# Side-chain preferences at the interface of a minibinder and a bacterial nucleotidyltransferase

The starting design was a helical minibinder of 94 residues that lay with its fourth helix across a bacterial nucleotidyltransferase, supported by its third and fifth helices. All structures and binding outcomes described here were predicted by computation, and none was measured experimentally.

Target sequence: MAIRQEQYEKIKELAQSYGATRIILFRSAVDNPEAARDIDIACDGVRGWKLYELAARLEEELHTPFDVVPLTPPTRFTELVEKRGRVLL

Starting binder sequence: MEEALEAFRRLLRAILESGKHAGDPNVRRAVAEFYREGTPDAAERLTTALYMAHWSLEVVRLQRMMRRIITRAAARGAKPELERKLRELARRLQ

A model of the two together, with the target as the first chain:
């Protein structure tokens, strides 16, 4: 999915307002066509329920579904995100 | 919320009943934690443990279903309602 420059700036702005210290944009291994419209970000510094509030706010502001995942604690999945994703912050 | 949680319950039950994840200690731990806690975090950790143990399209779909349920509850300020319904769901799966 192509993301415009103003969308990048809004993602960074909103995530930082929730406490994000790292933000990585990534492509999930999507085999479901309905999930192809999701924007996938992983972040650090946003804990607990606030992470899902951030996802909800991003969906509201950018008018598209978001899947937001934590980078901590490290897992095999987060390692792949860190290797293959696009660092925004 | 009710319809989405029922779909999640049915798929989770089918995945658990398949037996494909039964031998994985991380999955067993995540199931036990979900049954004990019944929280949105425990549900998300369970879907992640399933994904890491044995990847399948059904597990990917399950994980996305749970994340969408949680995000929509957050958008509506419905955390207590979601927590209550997840605990009920966890009890019925035991």
């Amino acid at each position: 999915m192509a993301i415009r420059q103003e969308q990048y700036e809004k993602i960074k702005e909103l995530a930082q307002s929730y406490g994000a210290t790292r933000i990585i944009l990534f492509r999930s291994a999507v085999d479901n066509p309905e999930a192809a419209r999701d924007i996938d970000i992983a972040c650090d510094g946003v804990r607990g329920w606030k992470l899902y509030e951030l996802a909800a706010r991003l969906e509201e502001e950018l008018h598209t579904p978001f899947d937001v995942v934590p980078l901590t604690p490290p897992t095999r999945f987060t390692e792949l995100v860190e290797k293959r994703g696009r660092v925004l912050l | 919320m009710e319809e989405a949680l029922e779909a999640f319950r049915r798929l989770l039950r089918a995945i658990l009943e398949s037996g494909k994840h039964a031998g994985d200690p991380n999955v067993r731990r995540a199931v036990a934690e979900f049954y004990r806690e019944g929280t949105p975090d425990a549900a998300e950790r369970l879907t992640t443990a399933l994904y890491m143990a044995h990847w399948s399209l059904e597990v990917v779909r399950l994980q996305r279903m749970m994340r969408r349920i949680i995000t929509r509850a957050a958008a509506r300020g419905a955390k207590p309602e979601l927590e209550r319904k997840l605990r009920e769901l966890a009890r019925r799966l035991q």

The binder's P40, I70, A73, A74 and K79 gathered around the target's W49. I70 and A74 also met target Y52, and T71 rested on target A55 and A56. Earlier in helix 4, R64 and R68 formed salt bridges with target D38 and E59, respectively, while Y51 and M52 of helix 3 lay against target F77 and R76. Each candidate was compared with the reference, meaning the best design up to that point.

## The W49 rim and the acidic patch

K79->A/L82->V, in helix 5, scored below the starting design. K79 had leaned on target W49, which L82 only grazed, and the candidate could not be placed reliably. Shortening both side chains may have uncovered the tryptophan ring.

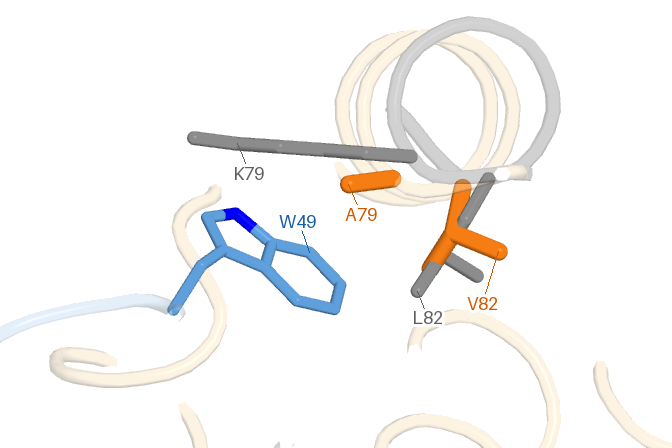
K79->A/L82->V beside target W49, with old side chains in gray, new ones in orange and target residues in blue. The close-ups each come from a single predicted structure, whose polar contacts are dashed; some don't hold up in repeat predictions, and the text doesn't count them.

With R64->K, in helix 4, the modelled interaction became stronger. Arginine had touched target A35 and paired with D38. Lysine kept that salt bridge, added others to target D40 and D67, and hydrogen-bonded to S28, suggesting that its compact charged tip fitted better among the carboxylates. Binder D41 also gained a hydrogen bond to target Y52. This candidate became the reference.

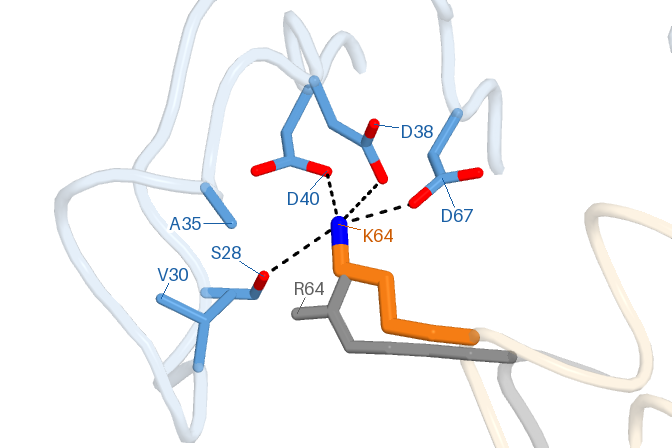
R64->K among target S28, D38, D40 and D67.

## Helices 4 and 5 around target W49

A74->T/A75->S brought a large predicted loss. A74 had nestled against target W49, Y52 and E53, whereas threonine met E53 and A56 and left the aromatic rings. Position 75 remained marginal. The branched threonine may have been too bulky, although the two changes were not separated.

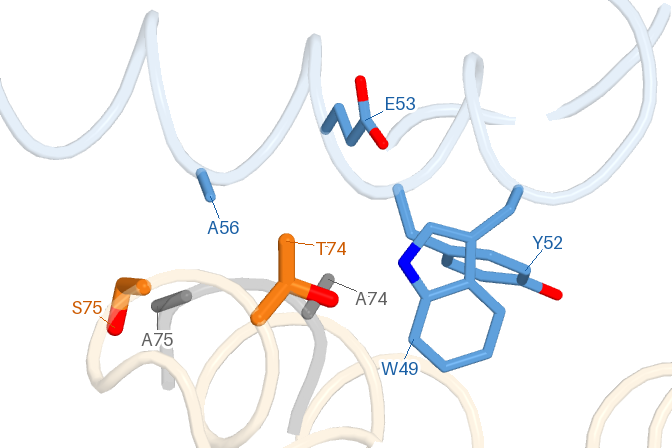
A74->T/A75->S with target W49, Y52, E53 and A56.

The candidate K64->N/A74->V was much less likely to bind, by the model, and had no dependable bound arrangement. Asparagine lacked the charge and reach that K64 had brought to the target's aspartates, and valine added branching beside target W49 and Y52. Either could have been responsible.

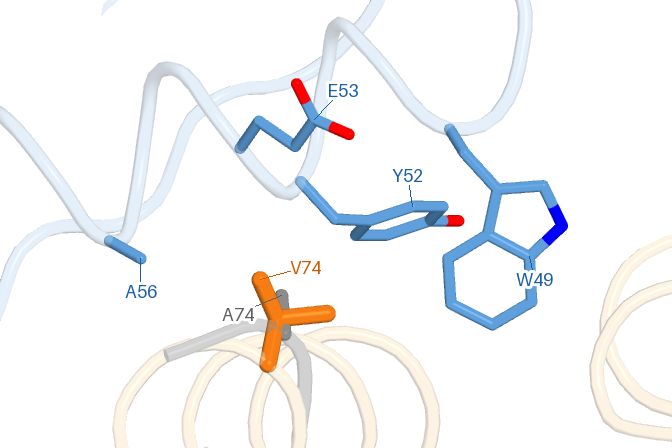
A74->V with target W49, Y52, E53 and A56.

A75->G/K79->Q scored about level with the reference and was not retained. Glutamine preserved the packing on target W49 and added a hydrogen bond to E53, while glycine, like alanine, only brushed target A56. Binder L82 and E83 engaged W49, but K64 lost its bond to target S28. A positive charge at 79 thus appeared dispensable.

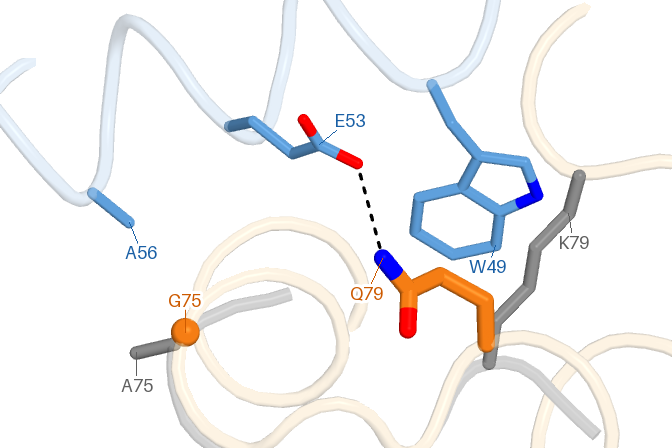
A75->G/K79->Q near target W49, E53 and A56.

K79->Y made the modelled interaction far weaker. Lysine had lain along target W49, but with tyrosine no trustworthy complex emerged. A rigid ring presumably could not fit where the flexible lysine and glutamine had.

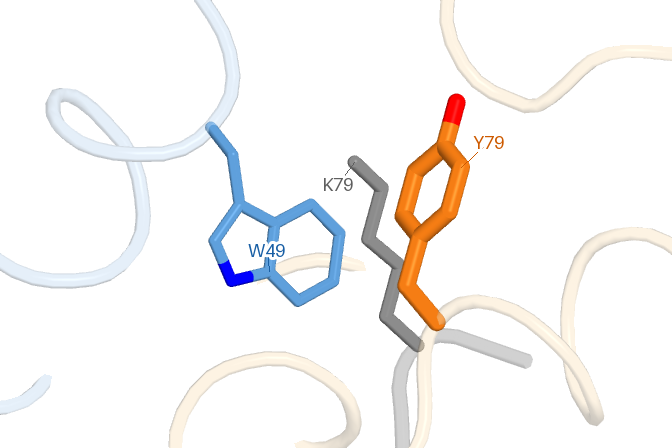
K79->Y beside target W49.

## The edges near target D31 and R76

L57->W, early in helix 4, gave a predicted loss. Leucine's contact with target D31 was replaced by one with A29, which binder W55 no longer touched, and the bond from binder D41 to target Y52 disappeared. The larger ring may have shifted the binder's seating.

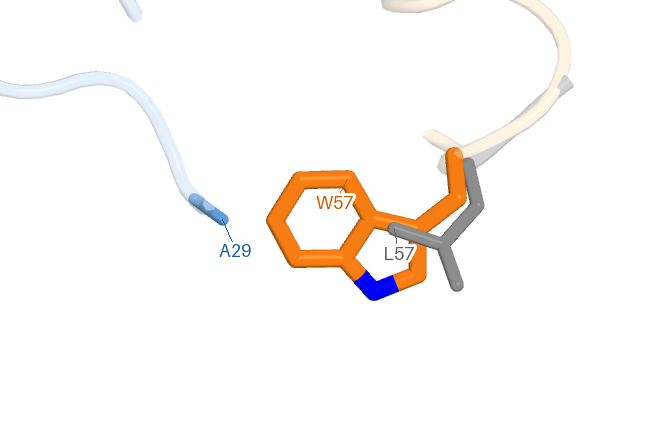
L57->W near target A29, with the old binder superimposed on the new pose.

After M52->Q, in helix 3, predicted binding was essentially unchanged, and the reference stood. Glutamine traded packing on target R76 and F77 for T75 but kept the backbone hydrogen bond to R76. This edge seemed tolerant of a polar side chain of similar length.

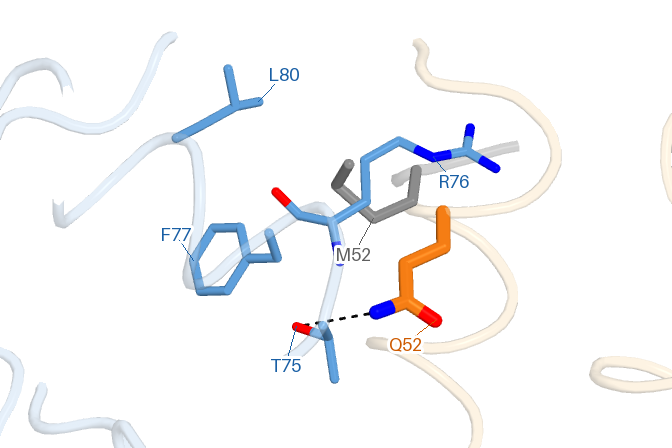
M52->Q with target T75, R76, F77 and L80.

## Helix 5 and the arginines of helix 4

K79->L/L82->E scored far below the reference and yielded no credible placement. Both positions had bordered target W49. Leucine may have been too branched to lie as lysine did, or glutamate may have been unwelcome near the ring and the target's acidic E53.

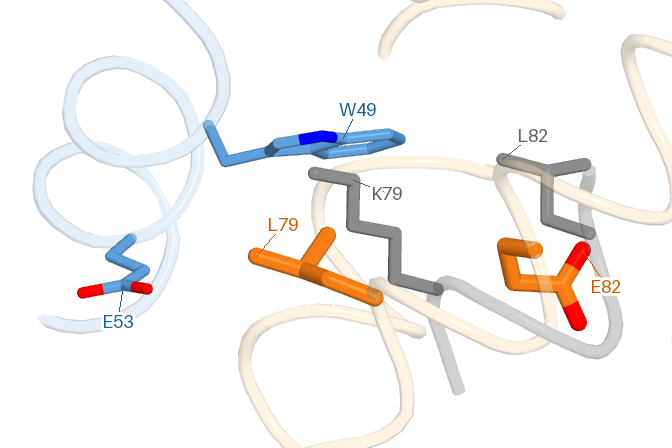
K79->L/L82->E near target W49 and E53.

For R68->I/L82->K, the predicted loss was large. R68 had formed salt bridges with target E59 and D67, rested on P65 and hydrogen-bonded to the backbone of F66. Isoleucine could supply none of the polar interactions, a plausible reason why no reliable complex formed, though the new lysine near target W49 may have contributed.

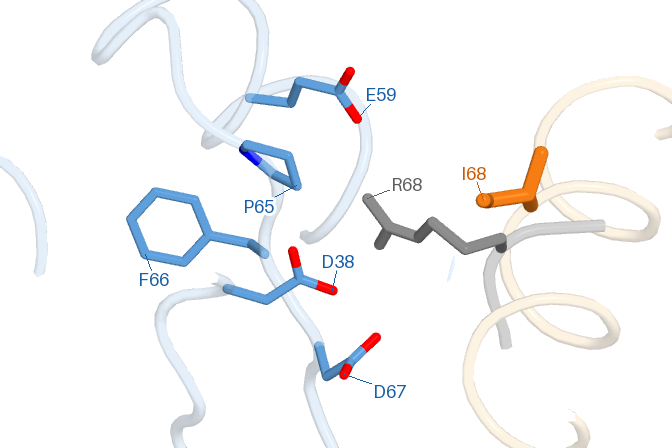
R68->I with target E59, P65, F66 and D67.

R67->K/K79->V left the binder much less likely to bind, by the model. R67 had lain against target D67 and K79 against target W49, and the new binding geometry was uncertain. Since position 67 stayed positive, the loss might have reflected arginine's particular shape, valine's short reach, or both.

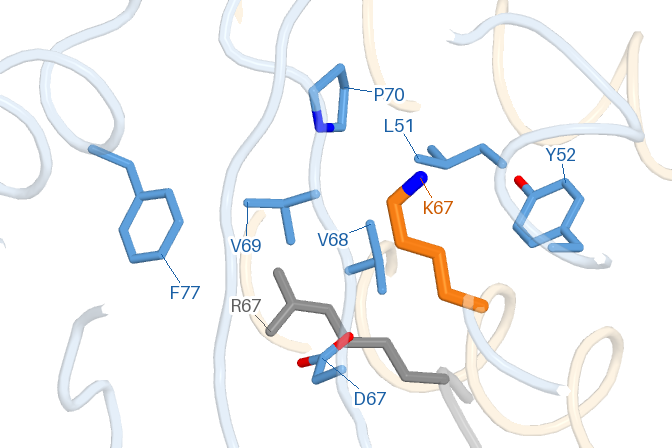
R67->K with target Y52, D67, V68 and V69.

## Helix 3 and the start of helix 5

E44->N/T48->V produced neither a predicted gain nor a loss and was set aside. Asparagine hydrogen-bonded to target Y52, which glutamate had scarcely reached, while valine gave up threonine's contact with target F77. These effects may have cancelled.

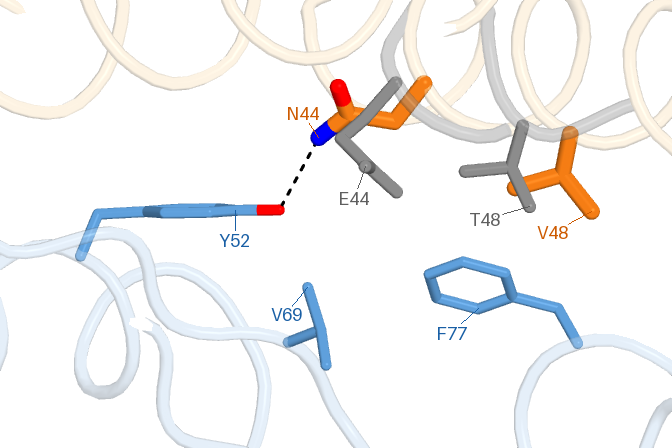
E44->N/T48->V with target Y52, V69 and F77.

P80->A, in helix 5, scored on a par with the reference, which was kept. Neither residue made lasting contact with the target, consistent with a position outside the interface.

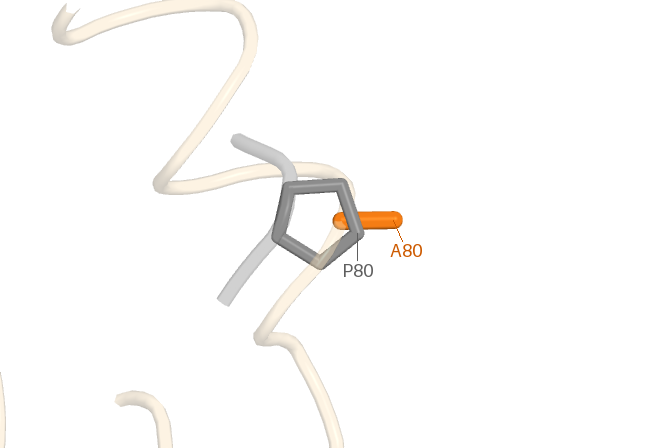
P80->A, with no target residue near enough to be drawn.

## The aromatic face of target W49 and Y52

With A74->W, the modelled interaction weakened sharply. Alanine's methyl group had fitted against target W49, Y52 and E53, and the candidate could not be positioned with confidence. This single change suggested that the helices approached too closely to admit a large ring.

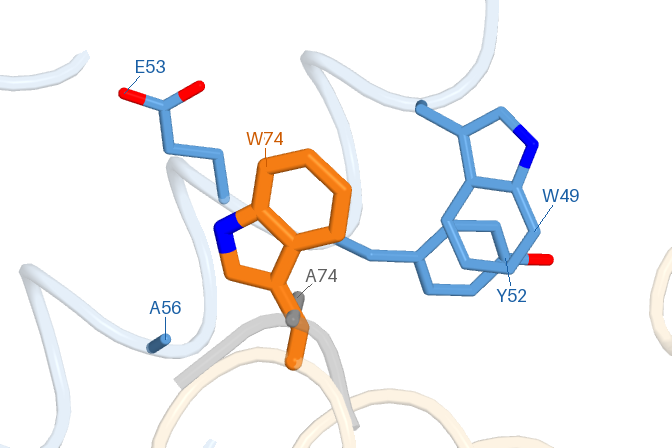
A74->W with target W49, Y52, E53 and A56.

L57->V/I70->Y brought a large predicted gain and became the reference. Tyrosine met the same target residues as isoleucine, W49 and Y52, perhaps offering them a broader, aromatic surface, while valine relinquished the contact with target D31. Binder E44 replaced D41 as the hydrogen-bonding partner of Y52, and binder M52 moved its packing to target T75. Neither change was tested alone, so the gain belonged to the pair.

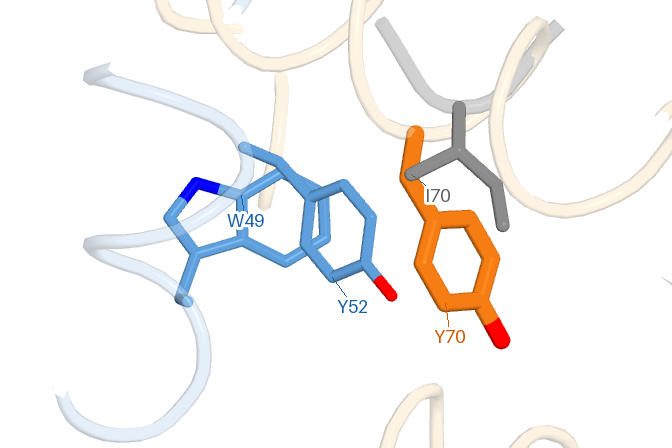
I70->Y against target W49 and Y52.

A74->I scored far below this new reference. Isoleucine still touched target W49, Y52 and E53, but binder A73 left W49 and R68 lost its bond to the backbone of target F66. The added bulk probably displaced helix 4, and salt bridges gained by binder K64 did not compensate.

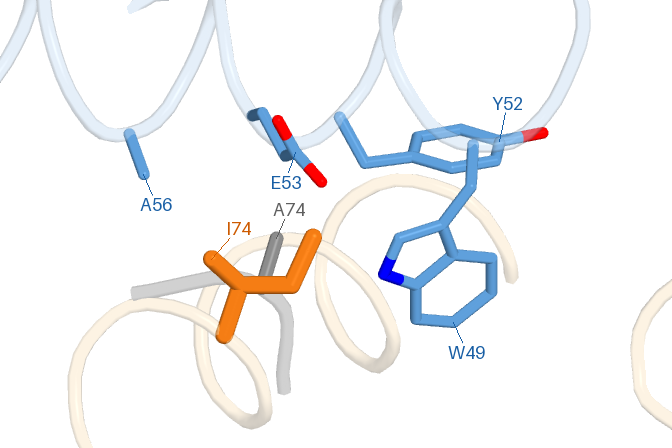
A74->I with target W49, Y52, E53 and A56.

By the model, T48->S/Y70->Q was far less likely to bind. Serine lost a faint contact with target T75. Glutamine still met target W49 and Y52, even hydrogen-bonding to the latter, but binder E44 no longer packed against Y52 and R68 released the target's F66 backbone. A slender amide may have been a poor substitute for the ring, although its effect was not isolated.

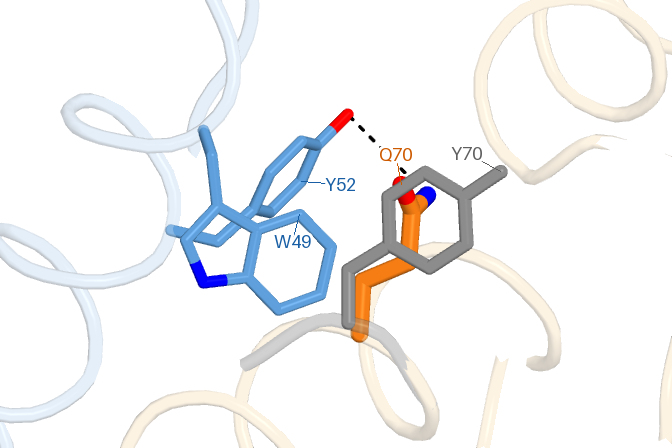
Y70->Q against target W49 and Y52.

P40->V/W55->G strengthened the modelled interaction and was carried forward. In helix 3, valine settled against target W49, which proline had only skimmed in the reference. Loop position 55 had no persistent target contact before or after, while binder K64 gained contacts with target S28 and V30. Better cover of W49 or a more flexible loop could have accounted for the gain.

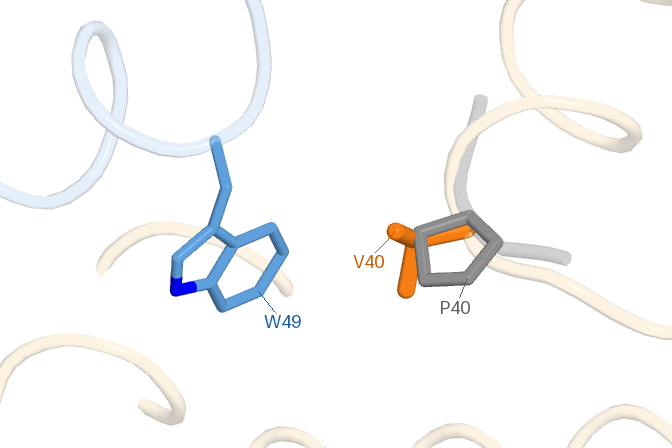
P40->V beside target W49.

R67->S/A74->I resulted in a large predicted loss, with no reliable bound structure. R67 had stretched over target Y52 and V69 and formed a salt bridge with D67, interactions beyond a short, neutral serine. Because isoleucine at 74 had already been costly alone, the serine's share remained unknown.

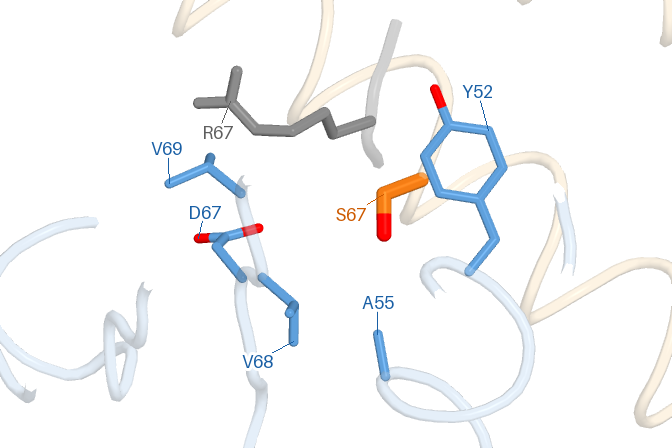
R67->S with target Y52, D67 and V69.

## The interface as a whole

The best design combined P40->V/W55->G/L57->V/R64->K/I70->Y. It scored far above the starting design, and its interface was predicted with confidence.

Final binder sequence: MEEALEAFRRLLRAILESGKHAGDPNVRRAVAEFYREGTVDAAERLTTALYMAHGSVEVVRLQKMMRRIYTRAAARGAKPELERKLRELARRLQ

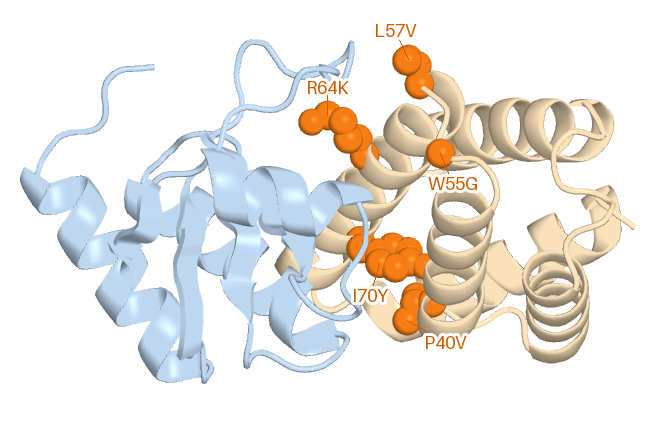
The final complex, with the target in pale blue, the binder in pale orange and side chains that differ from the start as orange spheres.

The predictions favored a binder that enclosed the target's W49 and Y52 without crowding them. That meant tyrosine at 70 and valine at 40, each supported as part of a paired change, and above all a small alanine at 74, since every candidate with a larger residue there scored far lower. At 79, a long, flexible, polar side chain such as lysine or glutamine suited the edge of W49. Tyrosine there was disfavored, as were the pairs containing alanine, leucine or valine.

Against the target's acidic patch, the predictions favored lysine over arginine at binder position 64, with arginines retained at 67 and 68 to reach target D67 and E59, although those arginines were only replaced alongside other changes. Binder positions 44, 48, 52, 75 and 80 each tolerated at least one substitution. The features to avoid, by the model, were bulk at 74, tryptophan at 57 or tyrosine at 79 and, less certainly, loss of the ring at 70 or of the positive charges along helix 4.